Biochemist: The target is sporulation-specific cell division protein SsgB: MSVVEQYARAHIVTDEEDPGAVPVVLRYDPDRDPRSVRVGLPGPHEWTFSRALLERGLRAPVESGAVRVWPCGRVQAVVEFHSDNGVEVVQFESKTLVRFLRRTYTEEPVGA

The starting nanobody, numbered sequentially, is: EVQLVESGGGLVQPGGSLRLSCAASGFTIRNAFAIGWVRRAPGKGEELVARIMPKFGRTSYADSVKGRFTISADISKNTAYLQMNSLRVEDTAVYYCAKISRGPFSSGDQPYYWGQGTLVTVSS

Structural biologist: All structures and binding outcomes here are computed predictions, not measurements.

Biochemist: The first trial swaps the binder's Lys99→Ser and Phe105→Trp. Lys99 forms a salt bridge with target Asp15, and Phe105 rests against target Ile12, Pro42 and His45. Is that positive, negative or null for affinity?

Structural biologist: Strongly negative, by prediction, with no reliable bound structure. Losing the salt bridge could explain it, though the larger ring may contribute. The starting design remains our template, the best so far.

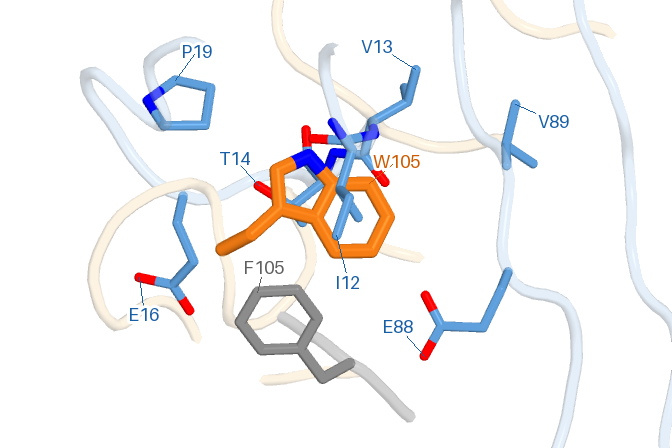
Phe105→Trp is overlaid on the earlier pose near target Ile12, Val13 and Glu88, with the old side chain gray, the new orange and target residues blue. Throughout, dashed lines are the polar contacts of just the one model drawn; the description keeps to bonds found in a majority of the models.

Biochemist: Binder Arg102 hydrogen-bonds to target Asp15 and Val87 and pairs with Glu88. How would you describe the impact of Arg102→His?

Structural biologist: Negative in the model, and the pose is uncertain. Histidine, shorter and mostly neutral, probably cannot replace the salt bridge to Glu88.

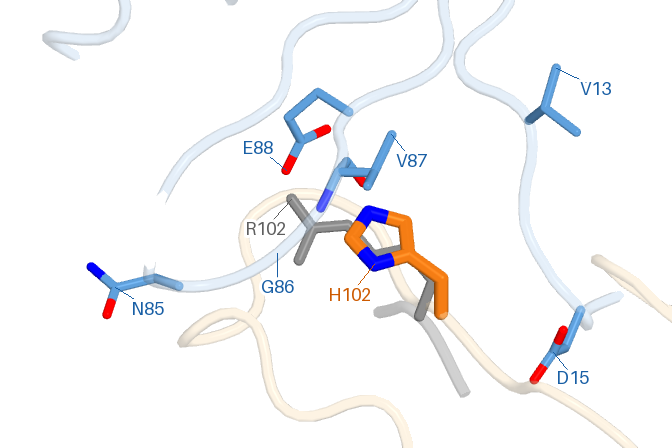
Arg102→His is shown with target Asp15, Val87 and Glu88.

Biochemist: In CDR2, Met53 touches target Val89, while Phe56 nestles among target Val13, Trp70, Cys72, Val78 and Gln91. What is the net effect of Met53→Phe with Phe56→Tyr?

Structural biologist: A predicted net loss, without a dependable pose. This largely nonpolar patch may resist the extra bulk, the hydroxyl or both.

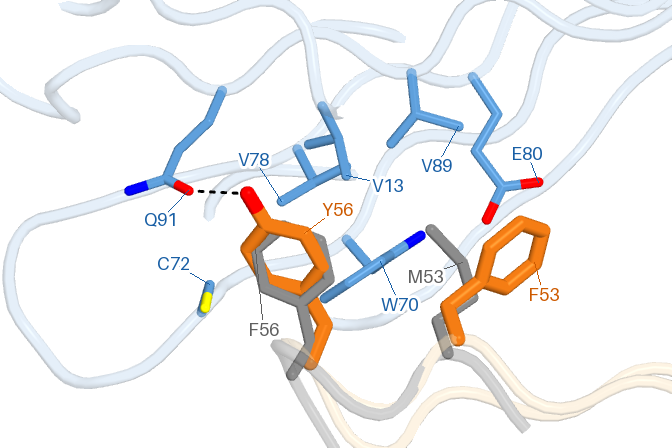
Met53→Phe and Phe56→Tyr appear with target Val13, Trp70 and Val89.

Biochemist: Binder Arg58 lies against target Pro61 and Trp70, and Arg102 holds target Asp15 and Glu88. How does the Arg58→Glu, Arg102→Trp variant bind compared with the template?

Structural biologist: It is expected to bind more weakly, and its contacts are unresolved. Removing positive charges plausibly hurts against such an acidic surface.

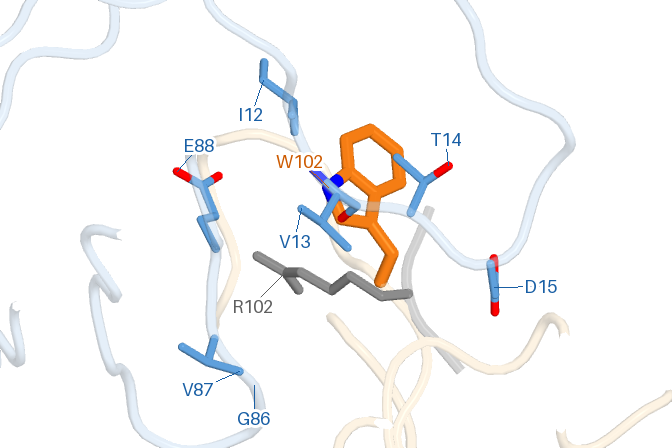
Arg102→Trp is shown near target Thr14, Asp15 and Glu88.

Biochemist: Binder Ala34 has no consistent contact, and Gln110 leans on target Gly86. Would Ala34→Tyr with Gln110→Asp outcompete the template?

Structural biologist: Plausibly not; they are modelled as evenly matched, so the template stays. Tyr34 only grazes target Glu80, Val87 and Val89, and Asp110 skims Asn85 through Val87. Gains elsewhere, including binder Phe33 against target Asp15, may offset losses, including binder Arg51's salt bridge to target Glu80.

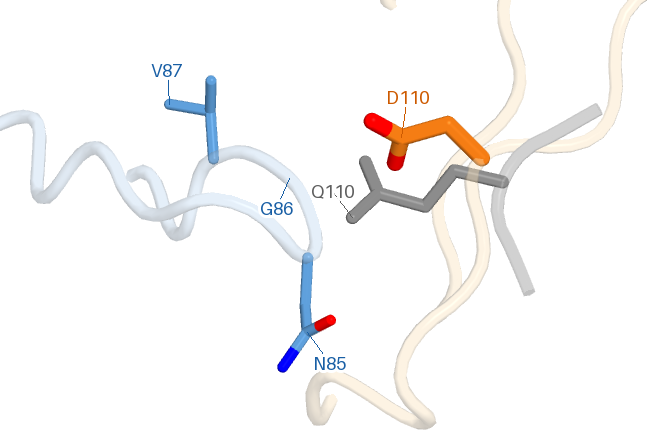
Gln110→Asp appears beside target Asn85, Gly86 and Val87.

Biochemist: What's the verdict on Gln110→His alone, at that same contact with target Gly86?

Structural biologist: Unfavourable, with weaker predicted binding and no settled pose. A rigid ring may fit this turn of the target poorly.

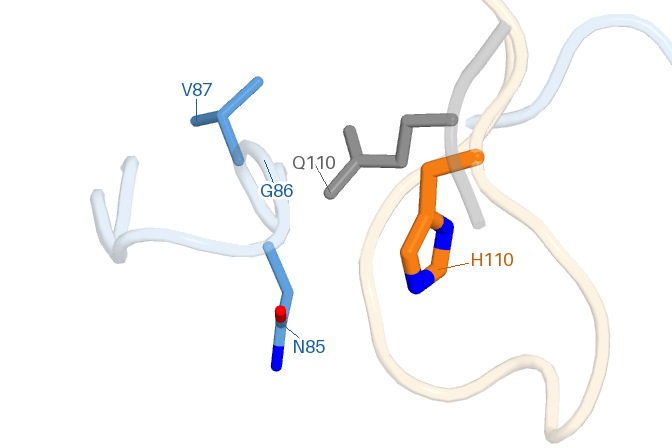
Gln110→His appears beside target Asn85, Gly86 and Val87.

Biochemist: The next trial pairs Gln110→Asn, again at target Gly86, with Asp109→Arg, where the aspartate has no stable contact. How do you rate it for affinity?

Structural biologist: Positive, the prediction says, and both swaps enter the template. Both residues form backbone-to-backbone hydrogen bonds with target Asn85, which Arg109 also lies against. Asn110 touches Gly86 and hydrogen-bonds to the Val87 backbone. The shorter amide may suit this turn, and the charge reversal an acidic target, but neither is tested alone.

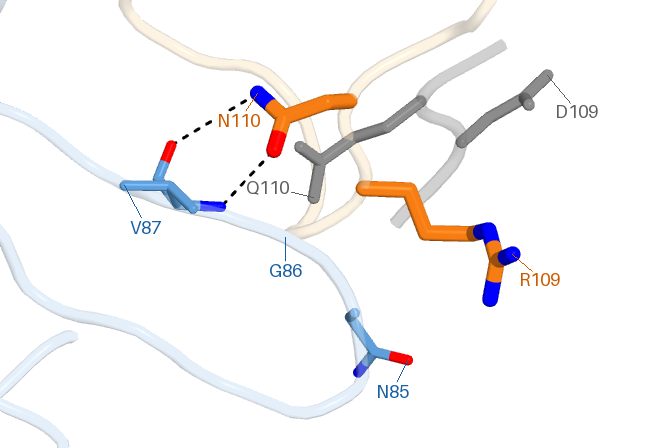
Asp109→Arg and Gln110→Asn are shown with target Asn85, Gly86 and Val87.

Biochemist: Binder Met53 now only brushes target Trp70, Glu80 and Val89, and Gly108 hardly reaches target Asn85. What impact do Met53→Leu and Gly108→Leu have?

Structural biologist: A positive one on computed binding, so both are carried forward. Leu53 sits against target Val89, and Leu108 against His45 and Glu88. Nearby contacts shift, with binder Lys55 gaining a hydrogen bond to the target's Glu16 backbone. Added nonpolar packing probably helps, though the credit cannot be divided.

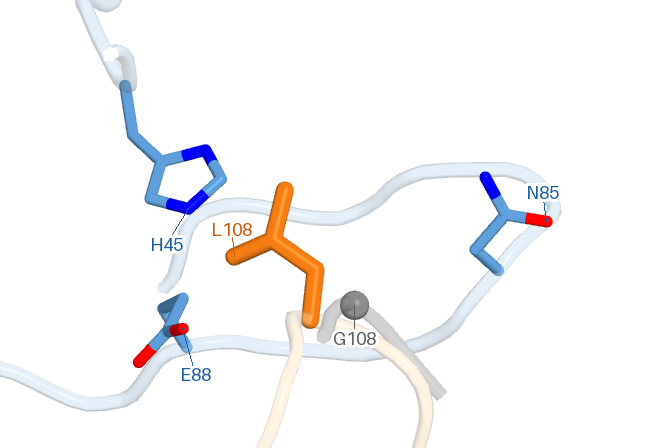
Gly108→Leu is shown with target His45, Asn85 and Glu88.

Biochemist: Binder Phe56 still occupies the patch around target Trp70 and Val78. What is the net effect of Phe56→Ile?

Structural biologist: A large predicted loss, with no trustworthy pose. Being hydrophobic is apparently insufficient, as isoleucine lacks the ring's reach and flat face.

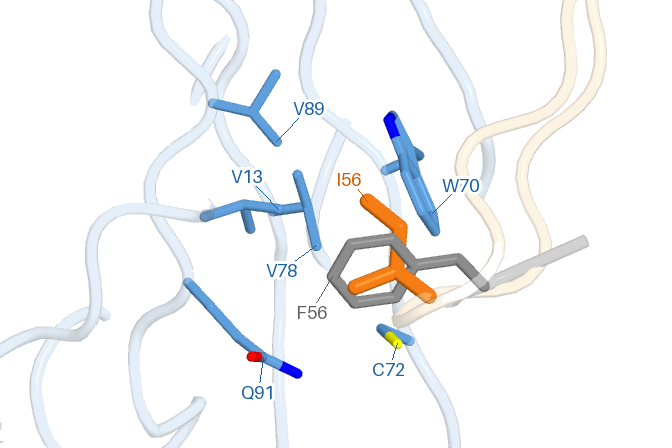
Phe56→Ile appears among target Val13, Trp70, Cys72 and Val78.

Biochemist: Phe33 in CDR1 covers target Val13, Thr14 and Val89, and its backbone bonds to Asp15, which binder Ser101 lightly touches. How does Phe33→Trp with Ser101→Asp compare with the template?

Structural biologist: It is predicted to bind far more weakly and cannot be placed reliably. Tryptophan may crowd the site, the new aspartate may repel Asp15, or both.

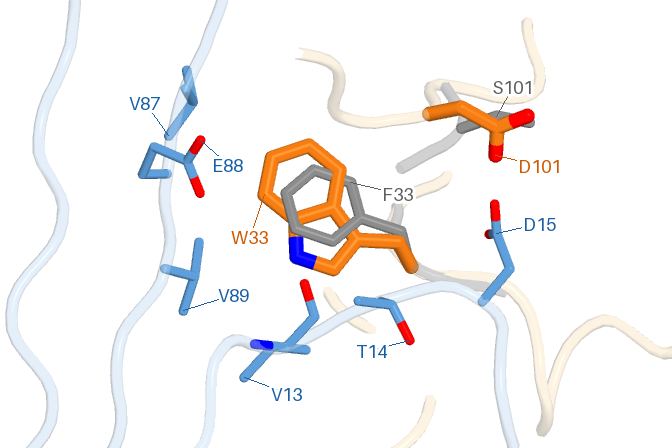
Phe33→Trp and Ser101→Asp are overlaid on the earlier pose near target Val13, Asp15 and Val89.

Biochemist: Binder Arg58 contacts target Pro61 and Trp70, and Pro104 meets target Glu16. Would Arg58→Ser with Pro104→Gln outcompete the template?

Structural biologist: No, it is expected to lose by a wide margin, and no clear pose emerges. Serine probably forfeits arginine's long packing surface, while replacing proline could loosen CDR3.

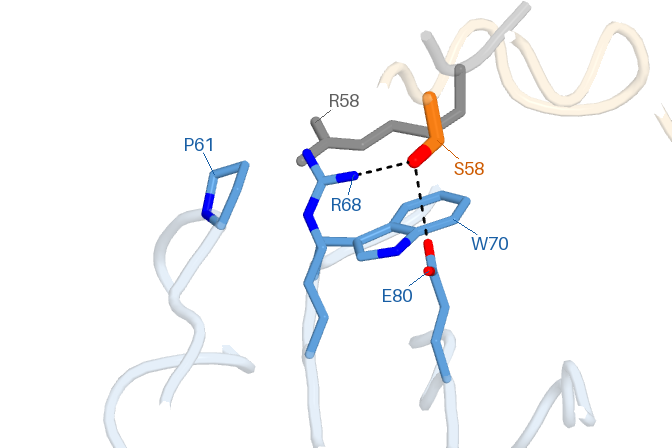
Arg58→Ser is shown with target Pro61, Arg68, Trp70 and Glu80.

Biochemist: Binder Ile100 makes only glancing contact with target Asp15. What's the verdict on Ile100→Leu?

Structural biologist: Very unfavourable for predicted binding. Leu100 grazes Asp15 too, but binder Arg102 loses its backbone hydrogen bonds to that residue, and Leu108 leaves target His45. A new backbone bond between binder Gly103 and target Val87 does not compensate. Isoleucine's branching may hold CDR3 in shape.

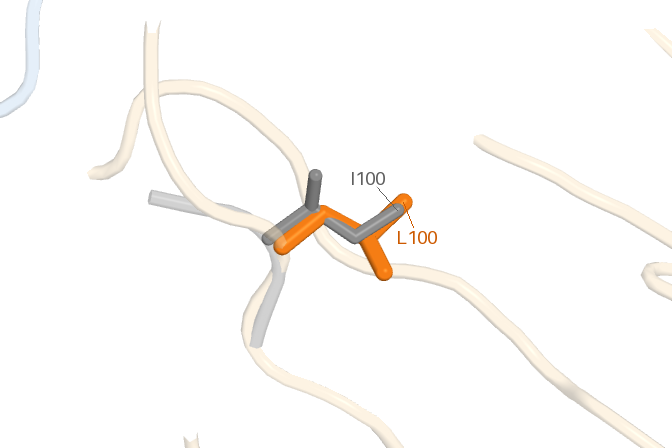
Ile100→Leu is shown with no target residue close enough to draw.

Biochemist: Binder Phe56 sits in the target's Trp70 patch, while Arg109 now just brushes target Asn85. How do you rate Phe56→Asp with Arg109→Gly?

Structural biologist: Strongly negative for modelled affinity, with no credible pose. Putting a charge in that nonpolar patch is probably costly, though glycine may also slacken CDR3.

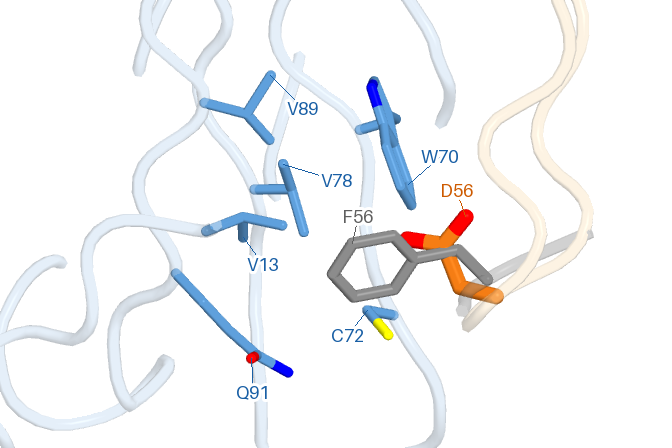
Phe56→Asp is overlaid on the earlier pose among target Val13, Trp70 and Val78.

Biochemist: Binder Arg51 pairs with target Glu80 but lies near the target's positive Arg68. How would you describe the impact of Arg51→Leu?

Structural biologist: Negative, as computed. Leu51 scarcely reaches target His82 and Val87. Binder Lys55 also loses its bonds to the target backbone, and Leu108 its packing against Glu88. The salt bridge seems worth the nearby repulsion.

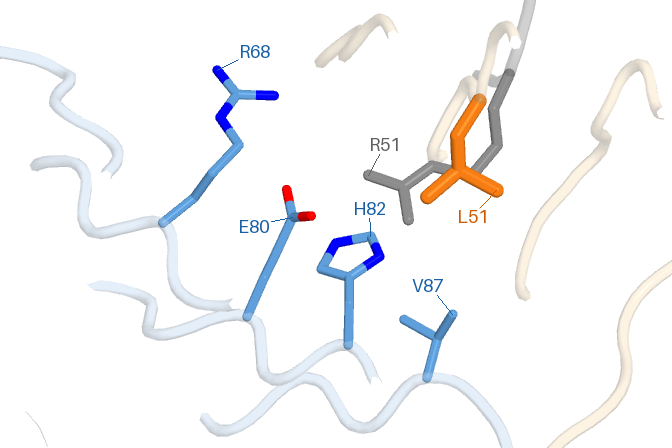
Arg51→Leu appears with target Arg68, Glu80, His82 and Val87.

Biochemist: Binder Pro111 has no persistent target contact. What is the net effect of Pro111→Phe?

Structural biologist: Essentially none is predicted, so the template stands. Phenylalanine finds no steady partner either, which probably explains it.

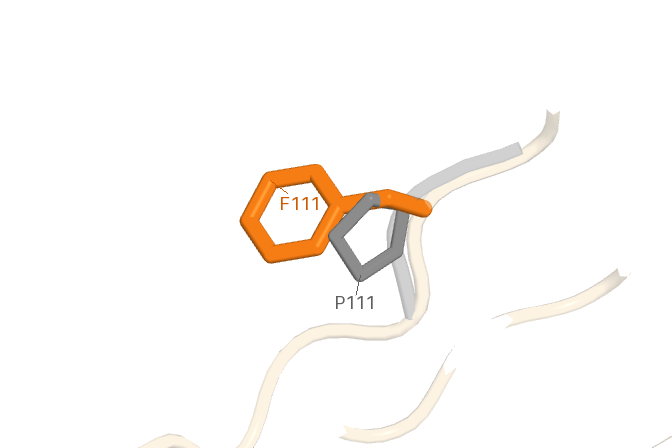
Pro111→Phe is shown with no target residue close enough to draw.

Biochemist: Binder Ala32 grazes target Asp15, and Arg58 rests on target Pro61 and Trp70. How does the Ala32→Lys, Arg58→Tyr variant bind?

Structural biologist: Far more weakly than the template, by prediction, with its placement unclear. Lysine may crowd CDR1, or tyrosine may fit poorly against Trp70. Each trial replacing Arg58 loses ground, but always alongside another swap.

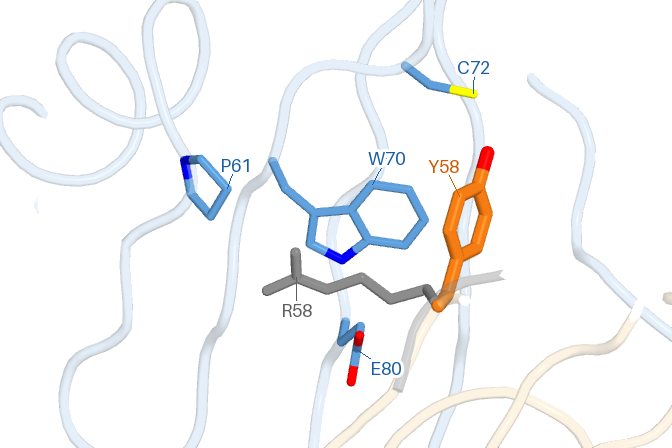
Arg58→Tyr is overlaid on the earlier pose near target Pro61 and Trp70.

Biochemist: In the current template, Phe105 no longer keeps any steady target contact. Would Phe105→Gly outcompete it?

Structural biologist: Yes, the prediction suggests it would, and the swap is kept. Gly105 makes no lasting contact either, but the backbone of neighbouring Ser106 gains a hydrogen bond to target His45. Trading an idle ring for flexibility may let the loop settle there.

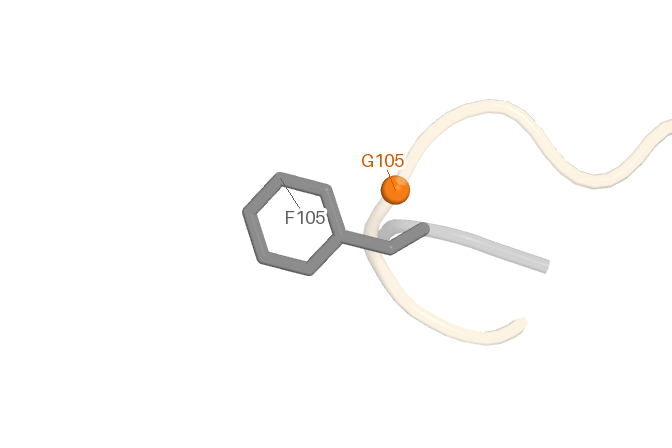
Phe105→Gly is shown with no target residue close enough to draw.

Biochemist: Which design comes out best overall?

Structural biologist: The one carrying Met53→Leu, Phe105→Gly, Gly108→Leu, Asp109→Arg and Gln110→Asn, with a confidently modelled interface and far better predicted binding than the start: EVQLVESGGGLVQPGGSLRLSCAASGFTIRNAFAIGWVRRAPGKGEELVARILPKFGRTSYADSVKGRFTISADISKNTAYLQMNSLRVEDTAVYYCAKISRGPGSSLRNPYYWGQGTLVTVSS

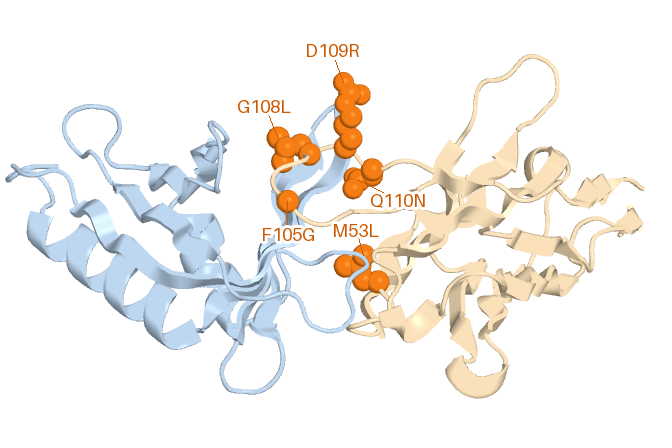
The final complex shows the target in pale blue and the binder in pale orange, with changed side chains as orange spheres.

Biochemist: So what does this target want from a binder?

Structural biologist: The predictions favour a nonpolar core with positive charges around it. On the binder, Phe56 fills the target's Trp70 patch, Phe33 and Leu53 cover Val89, and Arg58 lies along Pro61 and Trp70. Binder Arg51, Lys99 and Arg102 pair with target Glu80, Asp15 and Glu88, respectively.

In CDR3, they favour isoleucine at 100 and, in this version of the loop, glycine at 105, both apparently for shape. Leucine at 108 against target His45, arginine at 109 and a short amide at 110 beside target Gly86 also belong, though each arrives in a paired swap.

They argue against removing the ring at 56, giving up arginine at 51 or 102, placing histidine at 110, or assuming that a swap as mild as Ile100→Leu is safe because the residue hardly touches the target.